# Side-chain changes in an antibody Fv against a YlxR domain-containing protein

Target, a YlxR domain-containing protein from Propionibacteriaceae: MNPQRTCIGCRAVDDQTTLVRLVRQGVTVVDGTSPRLPGRGAYVHSHCLELAERRHAIRRAFGPGAELDPAARSVILRSGS

Starting Fv (H: heavy, L: light, each numbered sequentially; target residues carry no prefix): VH: DVQLKQSGPGLVQPSQSLSITCTVSGFSSTDYEDHWVRQSPGKGLEWLGVIDDIGNKEYNAAFISRLTISKDNSKSQVFFKMNSLQANDTGIYYCGRFILSLNKEYWGQGTSVTVSS VL: DIQMTQTTSSLSASLGDRVTISCRASQDIYKHVNWYQQKPDGTVKLLIYYANRLQSGVPSRFSGSGSGTDYSLTISNLEQEDIATYFCQQHKSSTYTFGGGTKLEIK

A model of the two together, with the target as the first chain:
């Protein structure tokens, strides 16, 4: 039984394996799914990334100054199309 | 329970501004969004924009040049101002609060706006 | 912008009927669809979010389904209070858009 997590974009609860795990490293938020990076995670469907951005969900989850790494963003968007 | 009360109906002259105040009661949580939507006879429902609890704003690109959304947290009020109204801006304007943690929305009663010469 | 199409603008049914209201998106919206009820007096309520999840306090006779571009709202055991216009709404994109609405009347 896999853990259930809330997507920070659409707010739906889903199986953790269907979600990208985001982790803050300094001011930059990165994909911490595989390998699993340490720290507090926030979760998003790859196809929900644009909604999460409109909701400012990265900053809500990780605090002021948190920004998604542009390279990670590009990879996540491609897998969610 | 959460209630949103909007300012009353309005008659607006062409080229003038529309201002609506949405007063929210029965709520003490964080992590919410306050949205504005209008309904017109010709275009149905249109999303206009949003302001969240920490002040982030987003606007529908079609309205961004003449729309300002703001708030006063000390009075639990959200403000909507749209400039340069024309006849096709006639409709019913709604505010709504979306509570992210609950996936729950509450809507105001609507403000009927008529733009006439 | 993502277009939301409700091809049926009005629908008549009898009390106790099961009715289905359809909504089509111009592109895949990954279940990012809400269903709203607007009563004749203008009152608006969220019924269904994320395509098939019932908001608390909404009667279980309401249900949602669909995926991809095709979504529907089903009302089973229709009641007089269900006289309303029903709208789908997408929030996959940064600009939210609504369907044109389906007005439900009781014969």
């Amino acid at each position: 039984m896999n853990p259930q997590r809330t997507c920070i974009g659409c707010r739906a609860v889903d199986d953790q394996t269907t979600l990208v795990r985001l982790v803050r490293q300094g001011v930059t938020v990165v994909d911490g799914t595989s390998p699993r990076l340490p720290g507090r995670g926030a979760y998003v469907h790859s196809h929900c990334l644009e909604l999460a951005e409109r909701r400012h969900a990265i900053r809500r989850a990780f605090g002021p100054g948190a920004e998604l790494d542009p390279a990670a963003r590009s990879v996540i968007l491609r897998s969610g199309s | 329970d959460v209630q949103l009360k909007q300012s009353g109906p309005g008659l607006v002259q062409p080229s003038q501004s529309l201002s609506i105040t949405c007063t929210v009661s029965g709520f003490s949580s964080t992590d919410y969004e306050d949205h504005w939507v209008r309904q017109s006879p010709g275009k149905g429902l249109e999303w206009l924009g949003v302001i969240d609890d920490i002040g982030n704003k987003e606007y529908n690109a079609a309205f961004i040049s003449r729309l300002t959304i703001s708030k006063d947290n000390s009075k639990s009020q959200v403000f909507f101002k749209m400039n340069s109204l024309q006849a096709n801006d006639t409709g019913i304007y709604y505010c709504g609060r979306f509570i992210l943690s609950l996936n729950k929305e509450y809507w105001g009663q609507g403000t009927s706006v008529t733009v006439s010469s | 912008d993502i277009q939301m199409t409700q091809t049926t603008s009005s629908l008549s049914a009898s009390l106790g009927d099961r009715v289905t209201i359809s909504c089509r998106a111009s592109q895949d919206i990954y279940k990012h669809v809400n269903w709203y009820q607007q009563k004749p007096d203008g009152t608006v309520k969220l019924l269904i979010y994320y395509a098939n999840r019932l908001q608390s306090g909404v009667p279980s006779r309401f249900s949602g389904s669909g995926s991809g571009t095709d979504y529907s709202l089903t009302i089973s055991n229709l009641e007089q209070e269900d006289i309303a216009t029903y709208f789908c709404q997408q929030h996959k994109s940064s600009t939210y858009t609504f369907g044109g609405g389906t007005k439900l009347e009781i014969k």

All structures and binding outcomes here were computational predictions, and none was measured.

## H:E33F, H:D53F, H:N103F and L:Y50N

With H:E33F, H:D53F, H:N103F and L:Y50N, predicted binding was far weaker than for the starting design, which remained the reference. H:Glu33 had formed salt bridges with Arg54 and Arg55, and H:Asp53 with Arg60. H:Asn103 had hydrogen-bonded to the Arg11 backbone, and L:Tyr50 had rested against Cys10 and Ala12. The variant could not be placed reliably, so no single loss could be blamed.

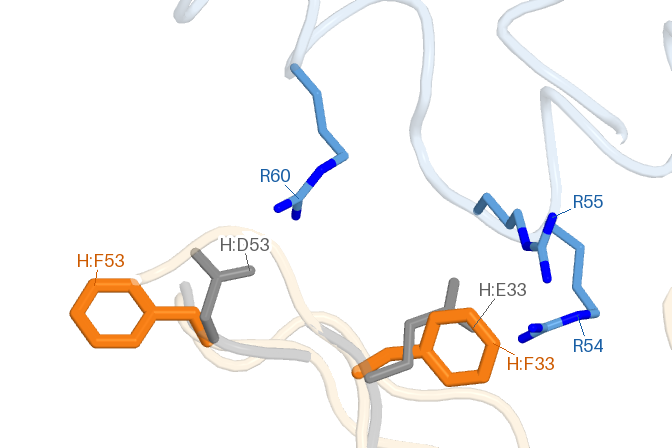
H:E33F and H:D53F overlaid on the starting pose near Arg54, Arg55 and Arg60, with old side chains gray, new ones orange and target residues blue. Here and below, any dashes link polar atoms that lie close in one sampled model; a bond that most other predictions lack is treated as absent in the text.

## H:I54E, H:F98E, L:Y30F and L:K92R

Combining H:I54E, H:F98E, L:Y30F and L:K92R strengthened the modelled interaction, making this the reference. H:Glu54 bridged to Arg59 and Arg60, where isoleucine had only grazed Arg60, and H:Glu98 replaced nonpolar contact with Arg55 by a salt bridge. L:Phe30 stayed against His47 without tyrosine's hydrogen bonds to the Gly80 and Ser81 backbone, while L:Arg92 lost lysine's bridge to Glu50. Charge pairing plausibly helped, though no change was isolated.

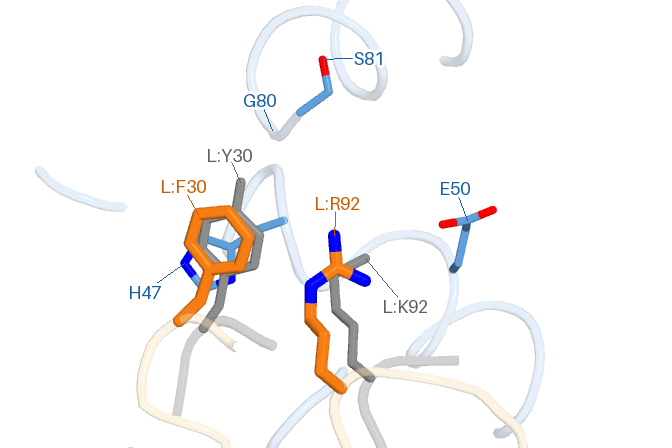
L:Y30F and L:K92R with His47, Glu50, Gly80 and Ser81.

## L:Y50E

L:Y50E came out behind in the prediction. In CDR-L2, tyrosine had covered Ala12 and hydrogen-bonded to His45; glutamate touched only Cys10. Elsewhere, the H:Glu33–Arg55 and H:Asp31–Arg11 bridges disappeared. This patch apparently suited a hydroxyl-bearing ring better than an acid.

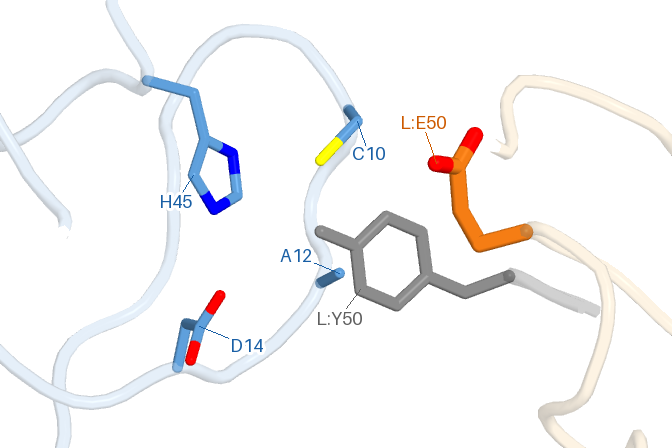
L:Y50E with Cys10, Ala12, Asp14 and His45.

## H:D31Y

Computed binding went up with H:D31Y, which was carried forward. The CDR-H1 aspartate had paired with Arg11, whereas tyrosine lay against both Arg11 and Arg60. Hydrogen bonds also appeared between the H:Leu100 backbone and Arg11, and between L:Tyr50 and Asp14. Arginine offers a flat guanidinium group and an aliphatic stem as well as charge, which may explain why a ring could outdo an acid.

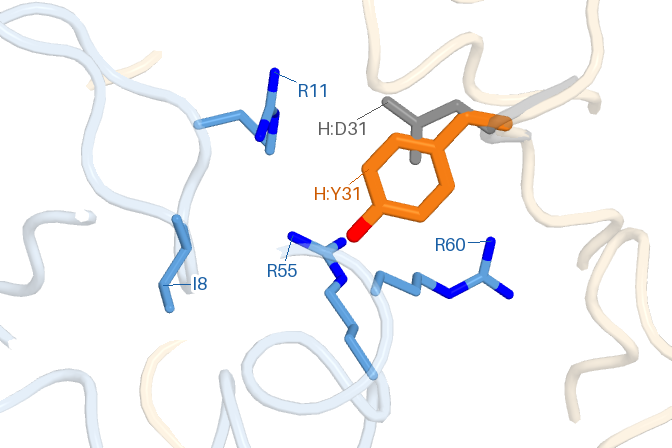
H:D31Y with Ile8, Arg11, Arg55 and Arg60.

## L:F30L

The L:F30L variant was inferior by the score. Both CDR-L1 side chains touched His47, so the contacts alone did not explain the drop. A flat ring may fit against imidazole better than branched leucine does.

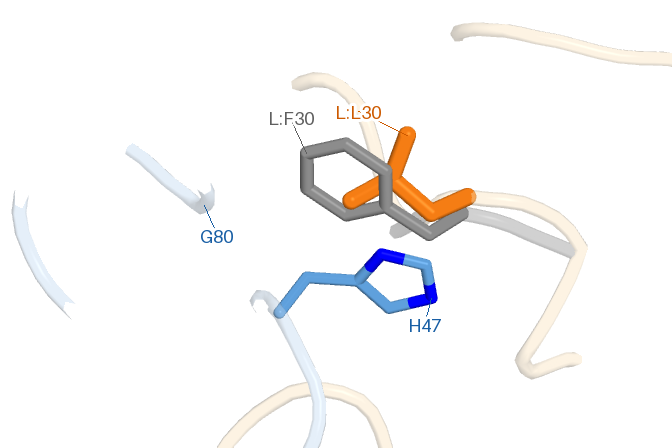
L:F30L with His47 and Gly80.

## H:Y31D, H:E54I, H:I99V and L:F30Y

Together, H:Y31D, H:E54I, H:I99V and L:F30Y weakened predicted binding. H:Asp31 exchanged the ring's contacts for a bridge to Arg60, and H:Ile54 gave up the bridges to Arg59 and Arg60. L:Tyr30 regained a hydrogen bond to the Gly80 backbone, while H:Val99, like isoleucine, made no lasting contact. The losses around the arginines were the likeliest cause.

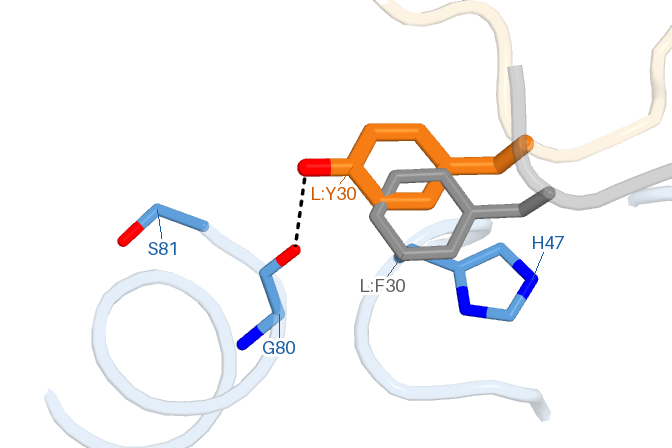
L:F30Y with His47, Gly80 and Ser81.

## H:Y31W

H:Y31W came out about level in the prediction, and tyrosine was retained. Tryptophan kept the contacts with Arg11 and Arg60 and also reached Ala57. Either ring seemed sufficient.

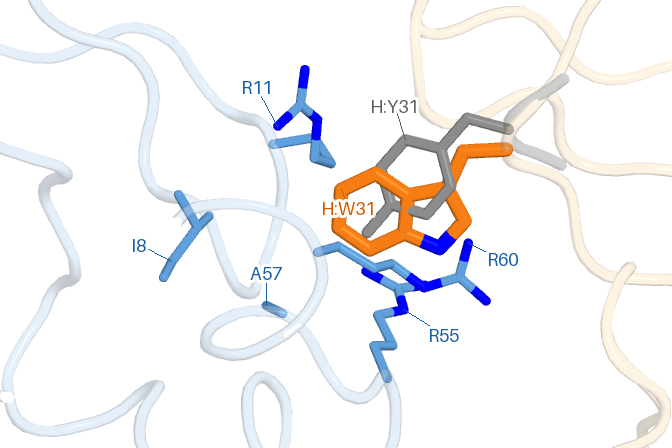
H:Y31W with Ile8, Arg11, Arg55, Ala57 and Arg60.

## H:E58Q

Computed binding was essentially unchanged by H:E58Q, which was not kept. Glutamate and glutamine in CDR-H2 both leaned against Arg54 without a salt bridge, suggesting that charge contributed little here.

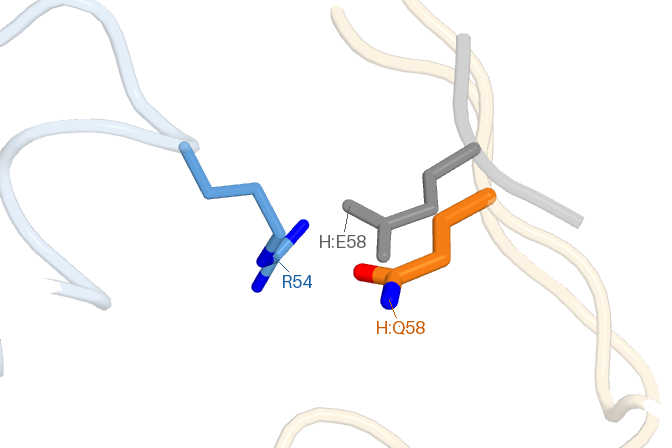
H:E58Q with Arg54.

## H:T30D, H:E33K and H:N56I

The modelled interaction became much weaker with H:T30D, H:E33K and H:N56I. H:Asp30 bridged to Arg60, which threonine had scarcely reached, but H:Asp52 lost its own bridge there. H:Ile56 touched His56 without asparagine's hydrogen bond. H:Lys33 still contacted Arg55 and bonded to the Arg54 backbone, but forfeited the salt bridges to both. Placing a cation beside these arginines was probably costly, although it was not tested alone.

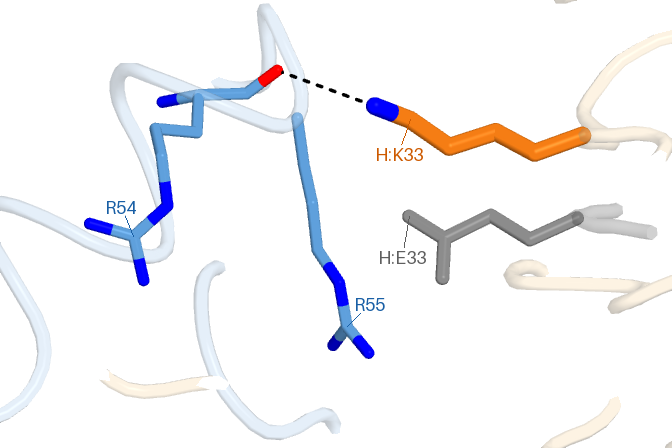
H:E33K with Arg54 and Arg55.

## L:R92Q

L:R92Q left predicted binding about the same, and arginine stayed. Glutamine in CDR-L3 hydrogen-bonded to the His47 backbone instead of resting against that residue, while L:His32 lost contact with Cys48. Positive charge appeared dispensable.

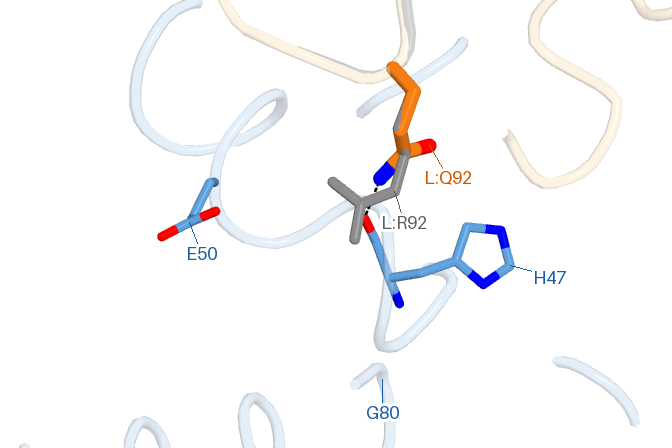
L:R92Q with His47, Glu50 and Gly80.

## H:N103E

With H:N103E, computed binding went down. The CDR-H3 glutamate still touched Arg11, but lost asparagine's hydrogen bond to its backbone and formed no salt bridge. An amide can donate a hydrogen bond and a carboxylate cannot, which may account for the difference.

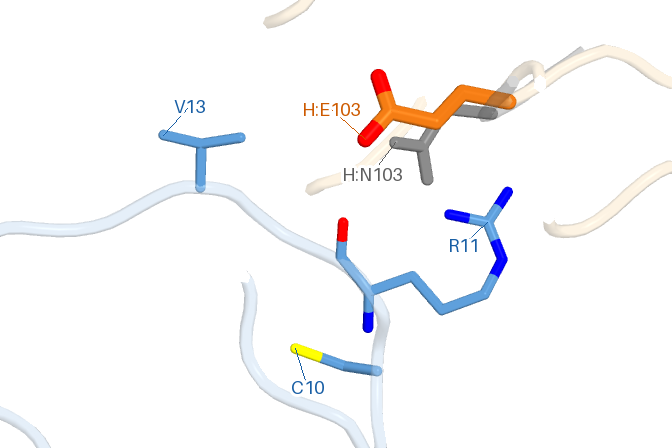
H:N103E with Cys10, Arg11 and Val13.

## H:Y31D, H:D53E and H:S101Q

The variant carrying H:Y31D, H:D53E and H:S101Q fell far behind in the prediction. H:Asp31 bridged to Arg60 but left Arg11, H:Glu53 preserved aspartate's bridge to Arg60, and H:Gln101, like serine, hardly met Arg11. Meanwhile, the H:Glu54–Arg60 and H:Glu33–Arg55 bridges vanished. Removing the ring and rearranging the acids may both have hurt.

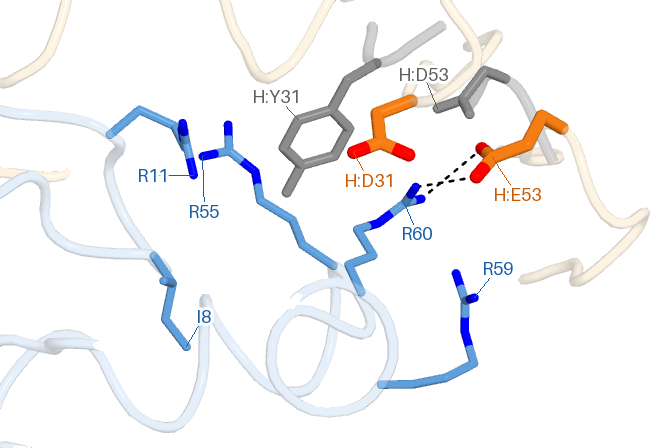
H:Y31D and H:D53E with Ile8, Arg11, Arg55, Arg59 and Arg60.

## L:F30G

Predicted binding was far weaker with L:F30G. Glycine abandoned the His47 contact and may also have loosened the loop. The order of phenylalanine, then leucine, then glycine suggested that His47 needed covering, preferably by a ring.

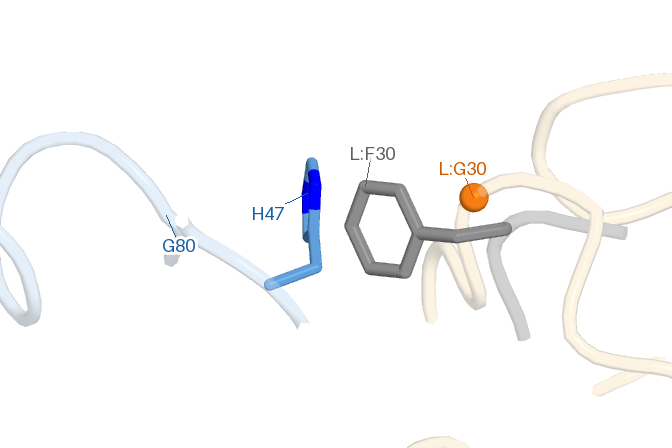
L:F30G with His47 and Gly80.

## L:H32M

L:H32M was superior by the score and became the reference. The CDR-L1 histidine had touched Cys10 and Cys48; methionine settled against His47, Cys48 and Leu51. L:Tyr50 picked up Cys10 while losing its bond to Asp14. A flexible, nonpolar chain probably fitted this helical surface more closely.

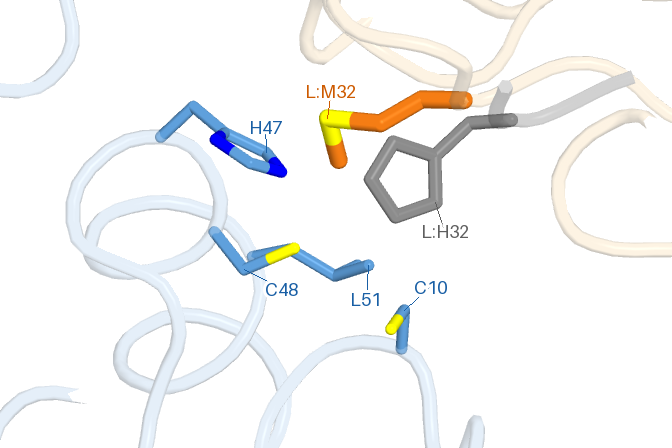
L:H32M with Cys10, His47, Cys48 and Leu51.

## H:S101E, H:L102R and L:H91M

Computed binding rose with H:S101E, H:L102R and L:H91M, and all were carried forward. H:Glu101 only brushed Arg11, as serine had, and H:Arg102, like leucine, had no persistent partner. L:Met91 grazed Arg55 in addition to histidine's marginal neighbour, Leu51. Elsewhere, L:Arg53 gained contact with Ala12, and H:Asn56 lost its hydrogen bond to His56. These contacts did not explain the gain.

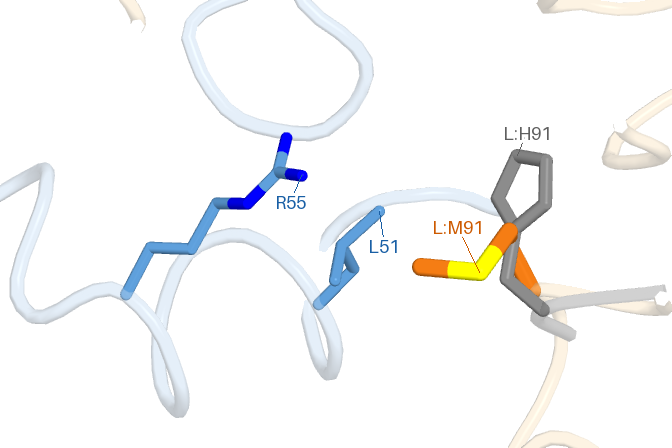
L:H91M with Leu51 and Arg55.

## H:Y31Q, H:E33T, L:F30T and L:Y50L

After H:Y31Q, H:E33T, L:F30T and L:Y50L, the modelled interaction was far weaker. The changes removed the acid pairing with Arg54 and Arg55, along with the rings against Arg60 (H:Tyr31), His47 and Ser81 (L:Phe30), and Cys10, Ala12 and His45 (L:Tyr50). No dependable structure emerged to separate their effects.

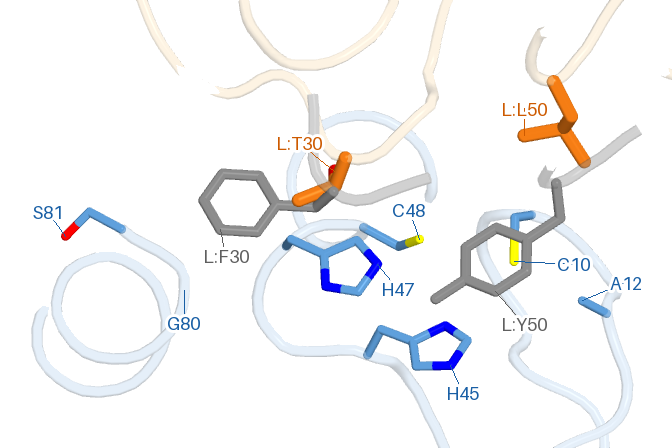
L:Y50L and L:F30T with Cys10, Ala12, His45, His47, Cys48, Gly80 and Ser81.

## The resulting design

The best design differed from the start by H:D31Y, H:I54E, H:F98E, H:S101E, H:L102R, L:Y30F, L:H32M, L:H91M and L:K92R. Its predicted binding was far stronger, and its interface was modelled with confidence.

Final Fv: VH: DVQLKQSGPGLVQPSQSLSITCTVSGFSSTYYEDHWVRQSPGKGLEWLGVIDDEGNKEYNAAFISRLTISKDNSKSQVFFKMNSLQANDTGIYYCGREILERNKEYWGQGTSVTVSS VL: DIQMTQTTSSLSASLGDRVTISCRASQDIFKMVNWYQQKPDGTVKLLIYYANRLQSGVPSRFSGSGSGTDYSLTISNLEQEDIATYFCQQMRSSTYTFGGGTKLEIK

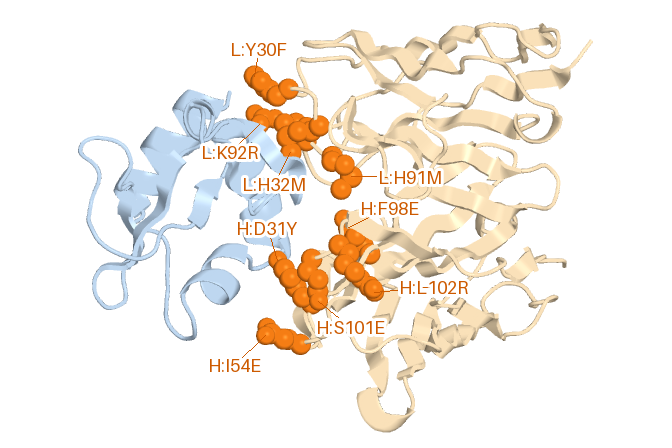
The final complex, with the target pale blue, the binder pale orange and side chains that differ from the start as orange spheres.

## What the predictions favored

The predictions favored acids paired with the target's arginine-rich stretch: H:Glu33 with Arg54 and Arg55, H:Glu98 with Arg55, H:Asp52 and H:Asp53 with Arg60, and H:Glu54 with Arg59 and Arg60. This evidence came from combined changes. Proximity to arginine did not always call for an acid, since H:31 did better with an aromatic ring, H:103 preferred asparagine at the Arg11 backbone, and H:58 tolerated glutamine.

On the light chain, they favored a ring at L:30 against His47, methionine at L:32 against Cys48 and Leu51, and tyrosine at L:50 across Cys10, Ala12 and His45. L:92 accepted arginine or glutamine.

The predictions argued against shrinking L:Phe30 or placing acids at H:31, H:103 or L:50. Every variant that replaced H:Glu33 also fell far behind, although always alongside other changes.